Researcher: How does a small protein grip an exposed strand that offers both backbone hydrogen bonds and a mix of greasy and acidic side chains? The target is an outer membrane beta-barrel protein from Alteromonas.

Target: MLVATLSIKQFENTPEGVPIRDSEAAAVRSDLFYFFEGEDFFQIALKYQNENAQNNVFDYTGIGMDLAYTYPLAVFSKPLKLTVAYQLDVRDYASEQDGGIGREDDRHVVEMSADYAIHNNVDIKLSTQYGDFASSVDGANYQETIAELGINVHF

Starting minibinder: FYEKQLDRKYHDHHNFISVRARYNDKNGKITFYIDGNFDDDFFELMMILLKIMMKIMIIFKKIQ

Predicted complex (target, then binder):
Amino acid sequence: MLVATLSIKQFENTPEGVPIRDSEAAAVRSDLFYFFEGEDFFQIALKYQNENAQNNVFDYTGIGMDLAYTYPLAVFSKPLKLTVAYQLDVRDYASEQDGGIGREDDRHVVEMSADYAIHNNVDIKLSTQYGDFASSVDGANYQETIAELGINVHF
Amino acid sequence: FYEKQLDRKYHDHHNFISVRARYNDKNGKITFYIDGNFDDDFFELMMILLKIMMKIMIIFKKIQ
């Protein structure tokens, strides 16, 4: 089964405590879900964002792609959902303050997670993600690993 | 997007308690997130869950 969604968002940003940055942004996201017979599913999202700031150094066009696969199974007769996800976000900046020196930033994130319904009213989630931020600007590159443990009780 | 599905699932219930602990290796920081919609009768349960989560994170830091 195929399900598609579309989201369009427009907003203004004026951060506190920095030189005045008045900006407008528009973001479009389209998601496609493909459900297999085994209740596992695949998700693709395409993302586009454009932000125009009063200070042109923050102007950018961004494109992105999210991929995710969720595999449900039973462990001790209780639902377990395993997810593997990948996110790519690319931003192209056009700085006009110093003669239009361009900058490109690439963000890669891989995430793995498990969501287990250990009891009727209790879910446990464990996730880990690795992020790699690459920039054409020297010294702006970094990597990070994030681990998260969560418990949810609902009643 | 996975987190969005999870949020919808839990926000469809009248009452819930969510406790999360996040570790970032770049700065060694552990951040706790607490969310919920519940009566005062469940406040003690929330504190128990938070205490359990804090104990787990202390053990996790020792292994690192």
């Amino acid at each position: 089964m195929l399900v598609a969604t579309l989201s369009i968002k427009q907003f203004e940003n004026t951060p506190e405590g920095v030189p005045i940055r008045d900006s407008e942004a528009a973001a479009v996201r389209s998601d496609l879900f493909y459900f297999f017979e085994g209740e596992d599913f695949f998700q693709i999202a395409l993302k586009y964002q454009n932000e125009n700031a009063q200070n042109n150094v923050f102007d950018y066009t961004g494109i992105g792609m999210d991929l995710a696969y969720t595999y449900p199974l039973a462990v001790f007769s209780k639902p377990l959902k395993l997810t593997v996800a990948y996110q790519l976000d690319v931003r192209d900046y056009a700085s006009e303050q110093d003669g239009g020196i361009g900058r490109e930033d690439d963000r890669h994130v891989v995430e793995m997670s498990a969501d287990y319904a250990i009891h009727n009213n209790v879910d446990i989630k464990l996730s880990t993600q690795y992020g790699d931020f690459a920039s054409s600007v020297d010294g702006a590159n970094y990597q990070e690993t994030i681990a998260e443990l969560g418990i949810n009780v609902h009643f | 997007f996975y987190e969005k599905q999870l949020d919808r699932k839990y926000h469809d219930h009248h009452n819930f308690i969510s406790v999360r602990a996040r570790y970032n290796d770049k700065n060694g920081k552990i951040t706790f997130y607490i969310d919920g919609n519940f009566d005062d009768d469940f406040f003690e349960l929330m504190m128990i869950l938070l205490k359990i989560m804090m104990k787990i994170m202390i053990i996790f830091k020792k292994i690192q």

Modeller: All structures and outcomes here are predictions, untested by experiment. The binder has 64 residues, so higher numbers belong to the target. Its first strand and flanking loops pair with the target's backbone from Thr145 to Phe155, while its second helix covers Leu149, Ile151 and Phe155.

Researcher: Could L6V, N15F and D25V boost binding?

Modeller: No, they are predicted to reduce it, so the starting design remains the incumbent. Val25 keeps its backbone pairing with Thr145 but lacks the aspartate's extra hydrogen bond, a plausible cost. Phe15 meets Phe155 as Asn15 does, and position 6 makes no lasting contact.

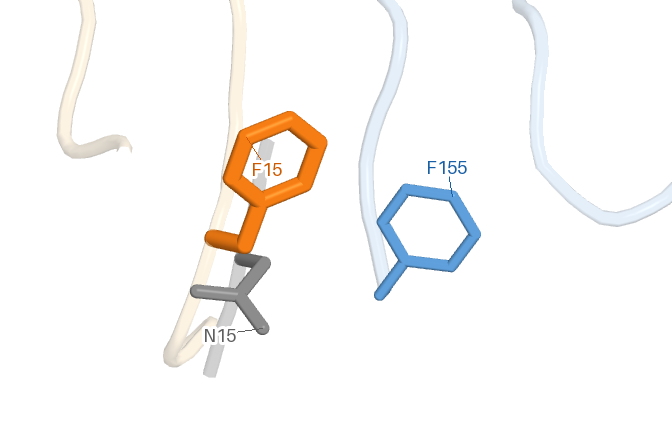
N15F beside target Phe155, with the old side chain gray, the new one orange and target residues blue. Dashes in these pictures mark polar contacts in a single prediction; the discussion ignores those that don't recur across predictions.

Researcher: Do V19I and F60Y help or hurt?

Modeller: They help, by prediction, and both carry forward. Tyr60 in the second helix rests against Ala147, where Phe60 has no stable contact. Ile19 keeps valine's backbone bond to Ile151. The added packing may explain the gain, though neither mutation is isolated.

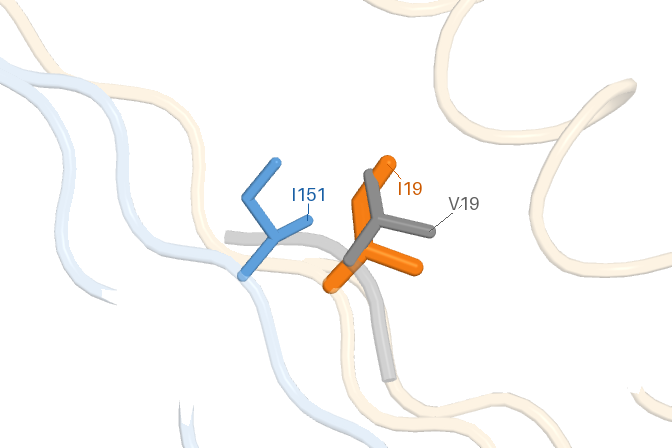
V19I beside target Ile151.

Researcher: What would you expect from K26I, F38W and Y60W?

Modeller: Expect much weaker binding. Ile26 still lies against Tyr142 and Glu144, Trp60 still meets Ala147, and position 38 is disengaged before and after. Ser18 loses a hydrogen bond to Asn152, but the contacts hardly explain so large a drop.

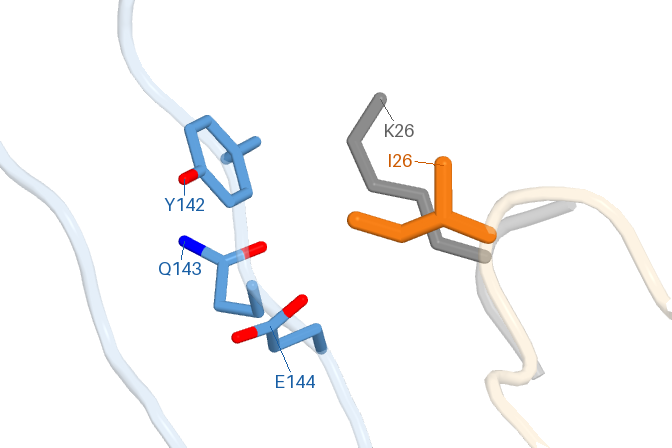
K26I near target Tyr142, Gln143 and Glu144.

Researcher: How would you describe the impact of F16Y and R22E?

Modeller: Strongly negative in the prediction, with no reliable placement of the binder. In the incumbent's strand, Phe16 touches His154, while Arg22 lies on Ile146 and forms a salt bridge with Glu148. Glutamate there could turn attraction into repulsion.

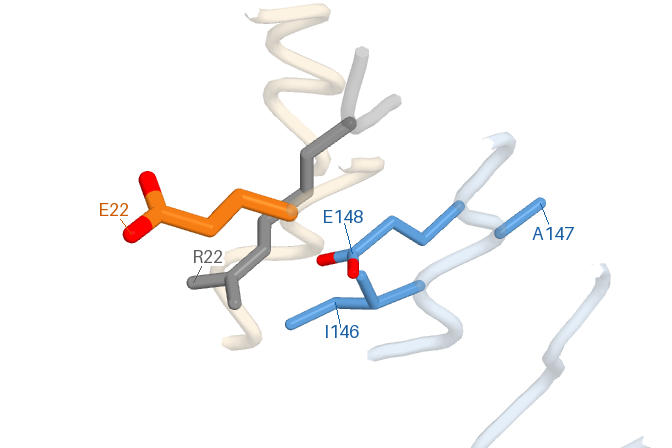
R22E laid onto the earlier pose, near target Ile146, Ala147 and Glu148.

Researcher: Are Q5F, N24S and F42Q harmful or helpful?

Modeller: Helpful, the predictions suggest, and this becomes the incumbent. At the strand's end, the shorter Ser24 keeps the hydrogen bond to Glu144 and nestles against it instead of Ile146. Gln42 retains contact with Phe155, Phe5 has no steady partner, and Ile19 gains packing against Ile151. No single mutation can take the credit.

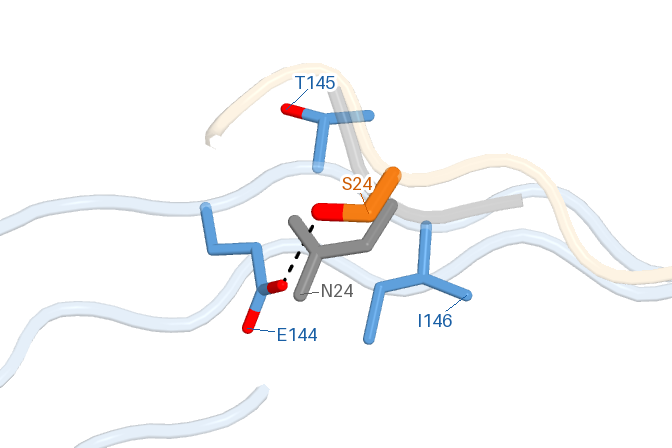
N24S near target Glu144, Thr145 and Ile146.

Researcher: Could H13Y and K26R strengthen binding?

Modeller: No, predicted binding stays level, so the incumbent stands. Tyr13 gives up histidine's loop contact with His154. Arg26, long and positive like lysine, keeps Tyr142 and Glu144.

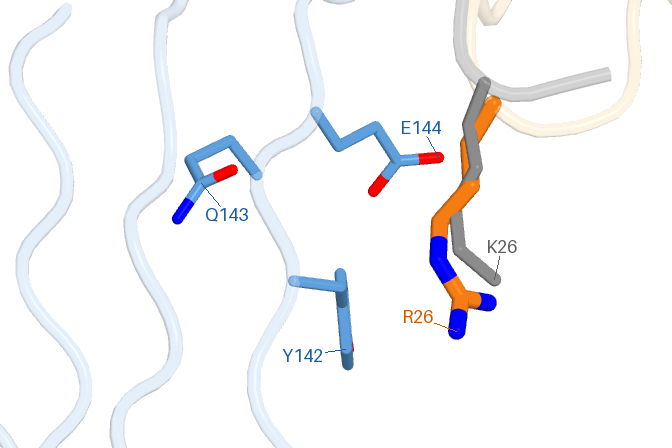
K26R near target Tyr142, Gln143 and Glu144.

Researcher: Does H13Y with R20L help or hurt?

Modeller: Neither, as modelled. The His154 contact goes again, and Leu20 trades the strand's salt bridge with Glu148 for simple packing, while Phe5 reaches Gly150. That bridge seems dispensable here.

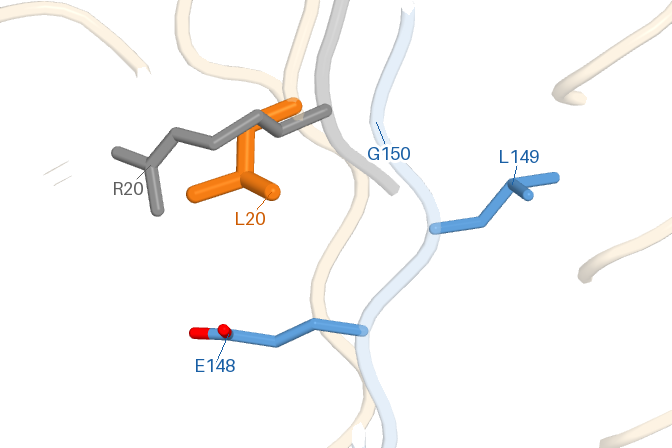
R20L near target Glu148, Leu149 and Gly150.

Researcher: What should I expect from Y10A, D25L and I56M?

Modeller: Expect far weaker binding, with no dependable pose. Leucine cannot make Asp25's side-chain hydrogen bond to the Thr145 backbone, echoing the valine case. But Ile56 covers Leu149, and Tyr10, though off the interface, might support the fold, so the cause is uncertain.

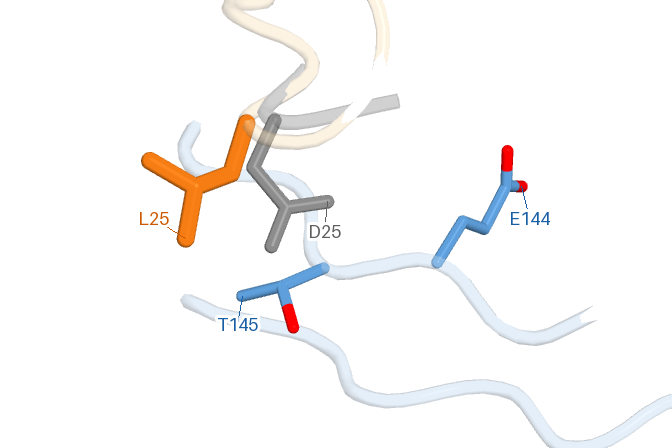
D25L near target Glu144 and Thr145.

Researcher: What is the impact of I17P, A21G and L49M?

Modeller: Very negative, by prediction, and the binder finds no convincing position. Ile17 and Ala21 normally pair with the backbones of Val153 and Leu149. Proline lacks an amide hydrogen and glycine is very flexible, so both could undermine the strand. Replacing Leu49 may also disturb helix packing against Ile151.

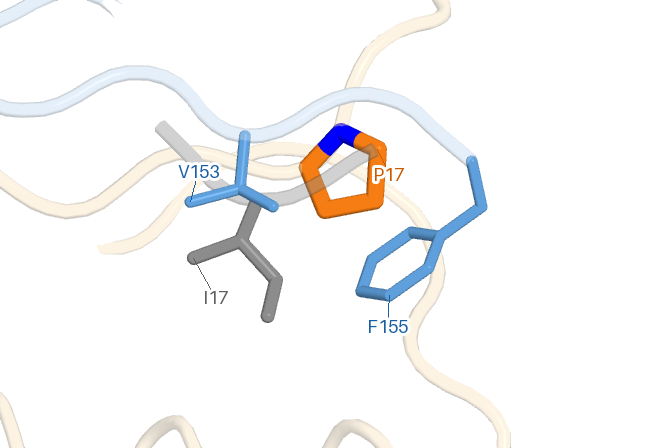
I17P laid onto the earlier pose, near target Val153 and Phe155.

Researcher: Is E3N with M53R harmful or helpful?

Modeller: Very harmful, as computed. Met53 spans Leu149, Gly150 and Ile151, whereas Arg53 holds none of them, and the binder shifts. A charge probably suits this nonpolar patch poorly. Asn3 loses only a glancing contact with Lys125.

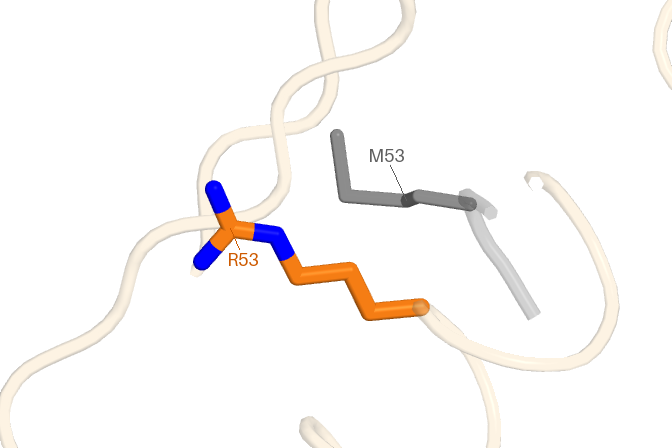
M53R with the old binder laid onto the new pose and no target residue close enough to draw.

Researcher: Could R20L and R22Q boost binding?

Modeller: No, predicted binding falls sharply. Leu20 loses the Glu148 salt bridge, although Gln22 keeps arginine's packing and adds a hydrogen bond to Glu148. Some contacts with Ile151 and Phe155 also go. Since R20L is tolerated alongside H13Y, Glu148 may need at least one positive neighbour, or Arg22 itself may matter.

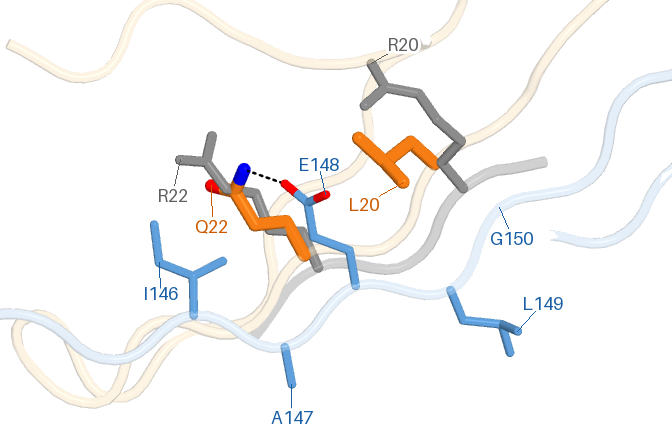
R22Q and R20L along target Ile146 to Gly150.

Researcher: Do Y10L, I17Q and K26V help or hurt?

Modeller: They hurt badly in the prediction. Gln17 keeps its contacts with Val153 and Phe155, Val26 keeps Tyr142 and Glu144, and position 10 stays off the target. However, Gln42 and Leu45 leave Phe155. A polar residue at 17 might unsettle that cluster, though the other mutations could contribute.

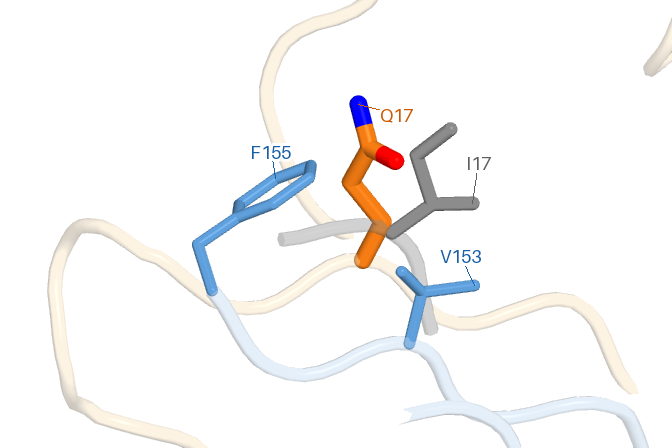
I17Q near target Val153 and Phe155.

Researcher: What would you expect with I17L, I19F and A21I?

Modeller: Expect much weaker binding. All three keep their backbone bonds, but position 17 stops packing against Phe155 and position 19 against Ile151. The pose shifts, with Leu49 leaving Ile151 and Met53 leaving Leu149. Bulkier strand residues may crowd the helix, so shape seems to matter as well as greasiness.

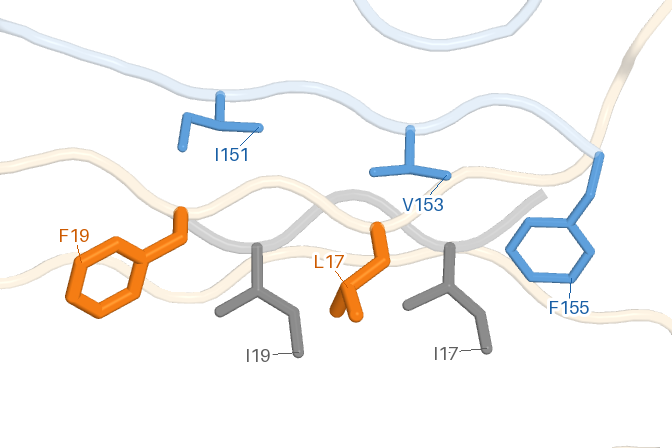
I17L and I19F near target Ile151, Val153 and Phe155, with the old binder laid onto the new pose.

Researcher: How would you describe the effect of E3R, L45F and M57F?

Modeller: Strongly negative, as modelled. Phe45 adds Val153 to leucine's contact with Phe155, but Phe57 loses methionine's light touch on Ala147 and Leu149, and Arg3 no longer brushes Lys125. Ile19, Met53 and Tyr60 each lose a contact too. Perhaps the rigid rings keep the helix from seating.

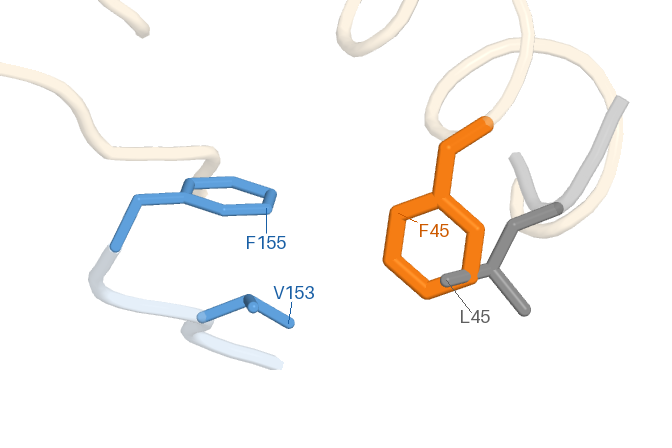
L45F near target Val153 and Phe155.

Researcher: Are K4E and K26R harmful or helpful?

Modeller: Neither, by prediction, although the pose moves. Position 4 in the first helix has no steady contact with either charge, and Arg26 again preserves lysine's packing against Tyr142 and Glu144.

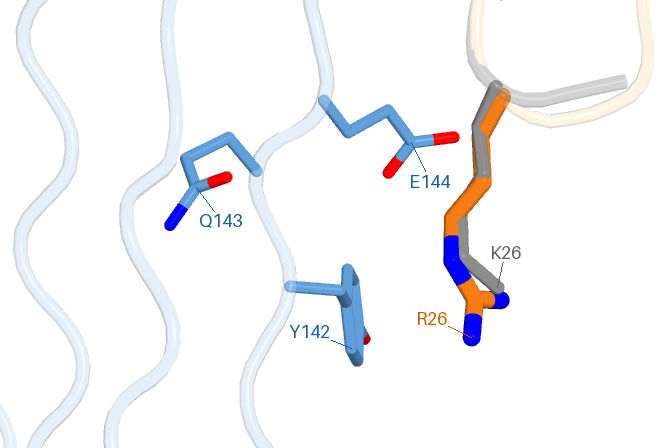
K26R beside target Tyr142, Gln143 and Glu144.

Researcher: Could H13Y and F16Y improve binding?

Modeller: No, it is expected to stay level. Tyr13 lets go of His154, but Tyr16 keeps an aromatic ring against it. This tolerance points to R22E as the likelier problem in the earlier design containing F16Y.

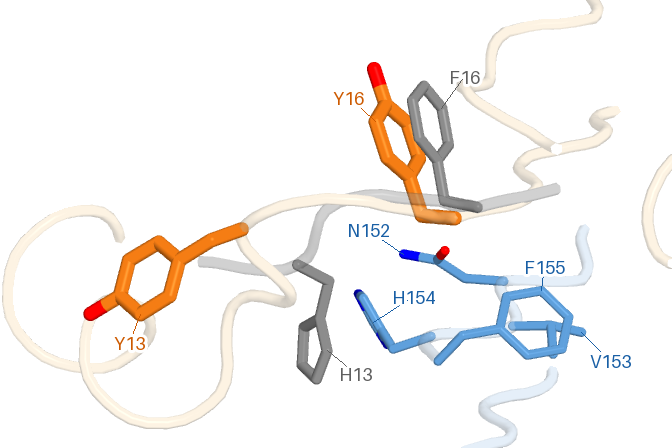
F16Y and H13Y along target Asn152 to Phe155.

Researcher: Do H11R and R20L help or hurt?

Modeller: Neither, as computed. Position 11 stays off the interface. Leu20 again replaces the Glu148 salt bridge with packing, Phe5 reaches Gly150, and Arg22 remains to supply a positive charge.

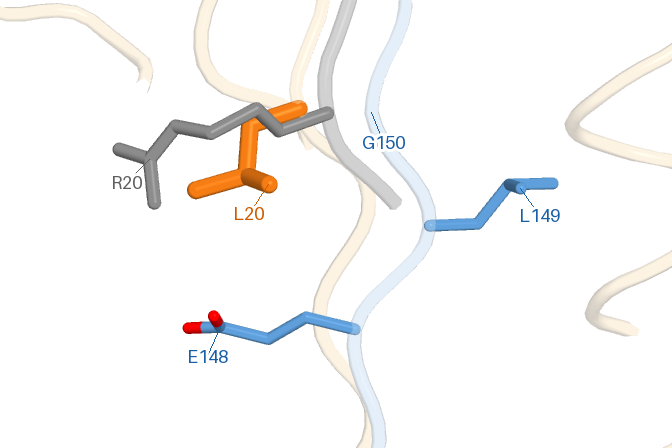
R20L beside target Glu148, Leu149 and Gly150.

Researcher: Which design is best overall?

Modeller: The incumbent carrying Q5F, V19I, N24S, F42Q and F60Y. It is predicted to be far better than the start, with a confidently modelled interface.

Its sequence: FYEKFLDRKYHDHHNFISIRARYSDKNGKITFYIDGNFDDDQFELMMILLKIMMKIMIIYKKIQ

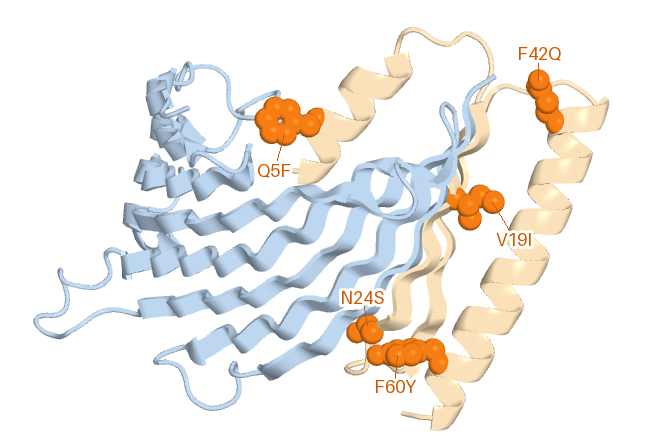
The final complex, with the target pale blue, the binder pale orange and side chains that differ from the start as orange spheres.

Researcher: What does this target want from a binder?

Modeller: The predictions favor unbroken backbone pairing through binder positions 15, 17, 19, 21, 23 and 25, with isoleucine at 17 and 19 and a small alanine at 21. Alongside, they favor Leu45, Leu49, Met53 and Ile56 covering the target's Phe155, Ile151 and Leu149, with Tyr60 on Ala147 and an aromatic residue at 16 against His154. On the polar side, they favor Arg22 near Glu148, a small hydrogen-bonding residue at 24, aspartate at 25, and lysine or arginine at 26. Positions 13 and 20 look more forgiving.

They disfavor proline, glycine or extra bulk at the strand's packed positions, charge at 53, rings at 45 and 57 together, and losing both arginines near Glu148. Because the mutations come in groups, each preference remains an inference.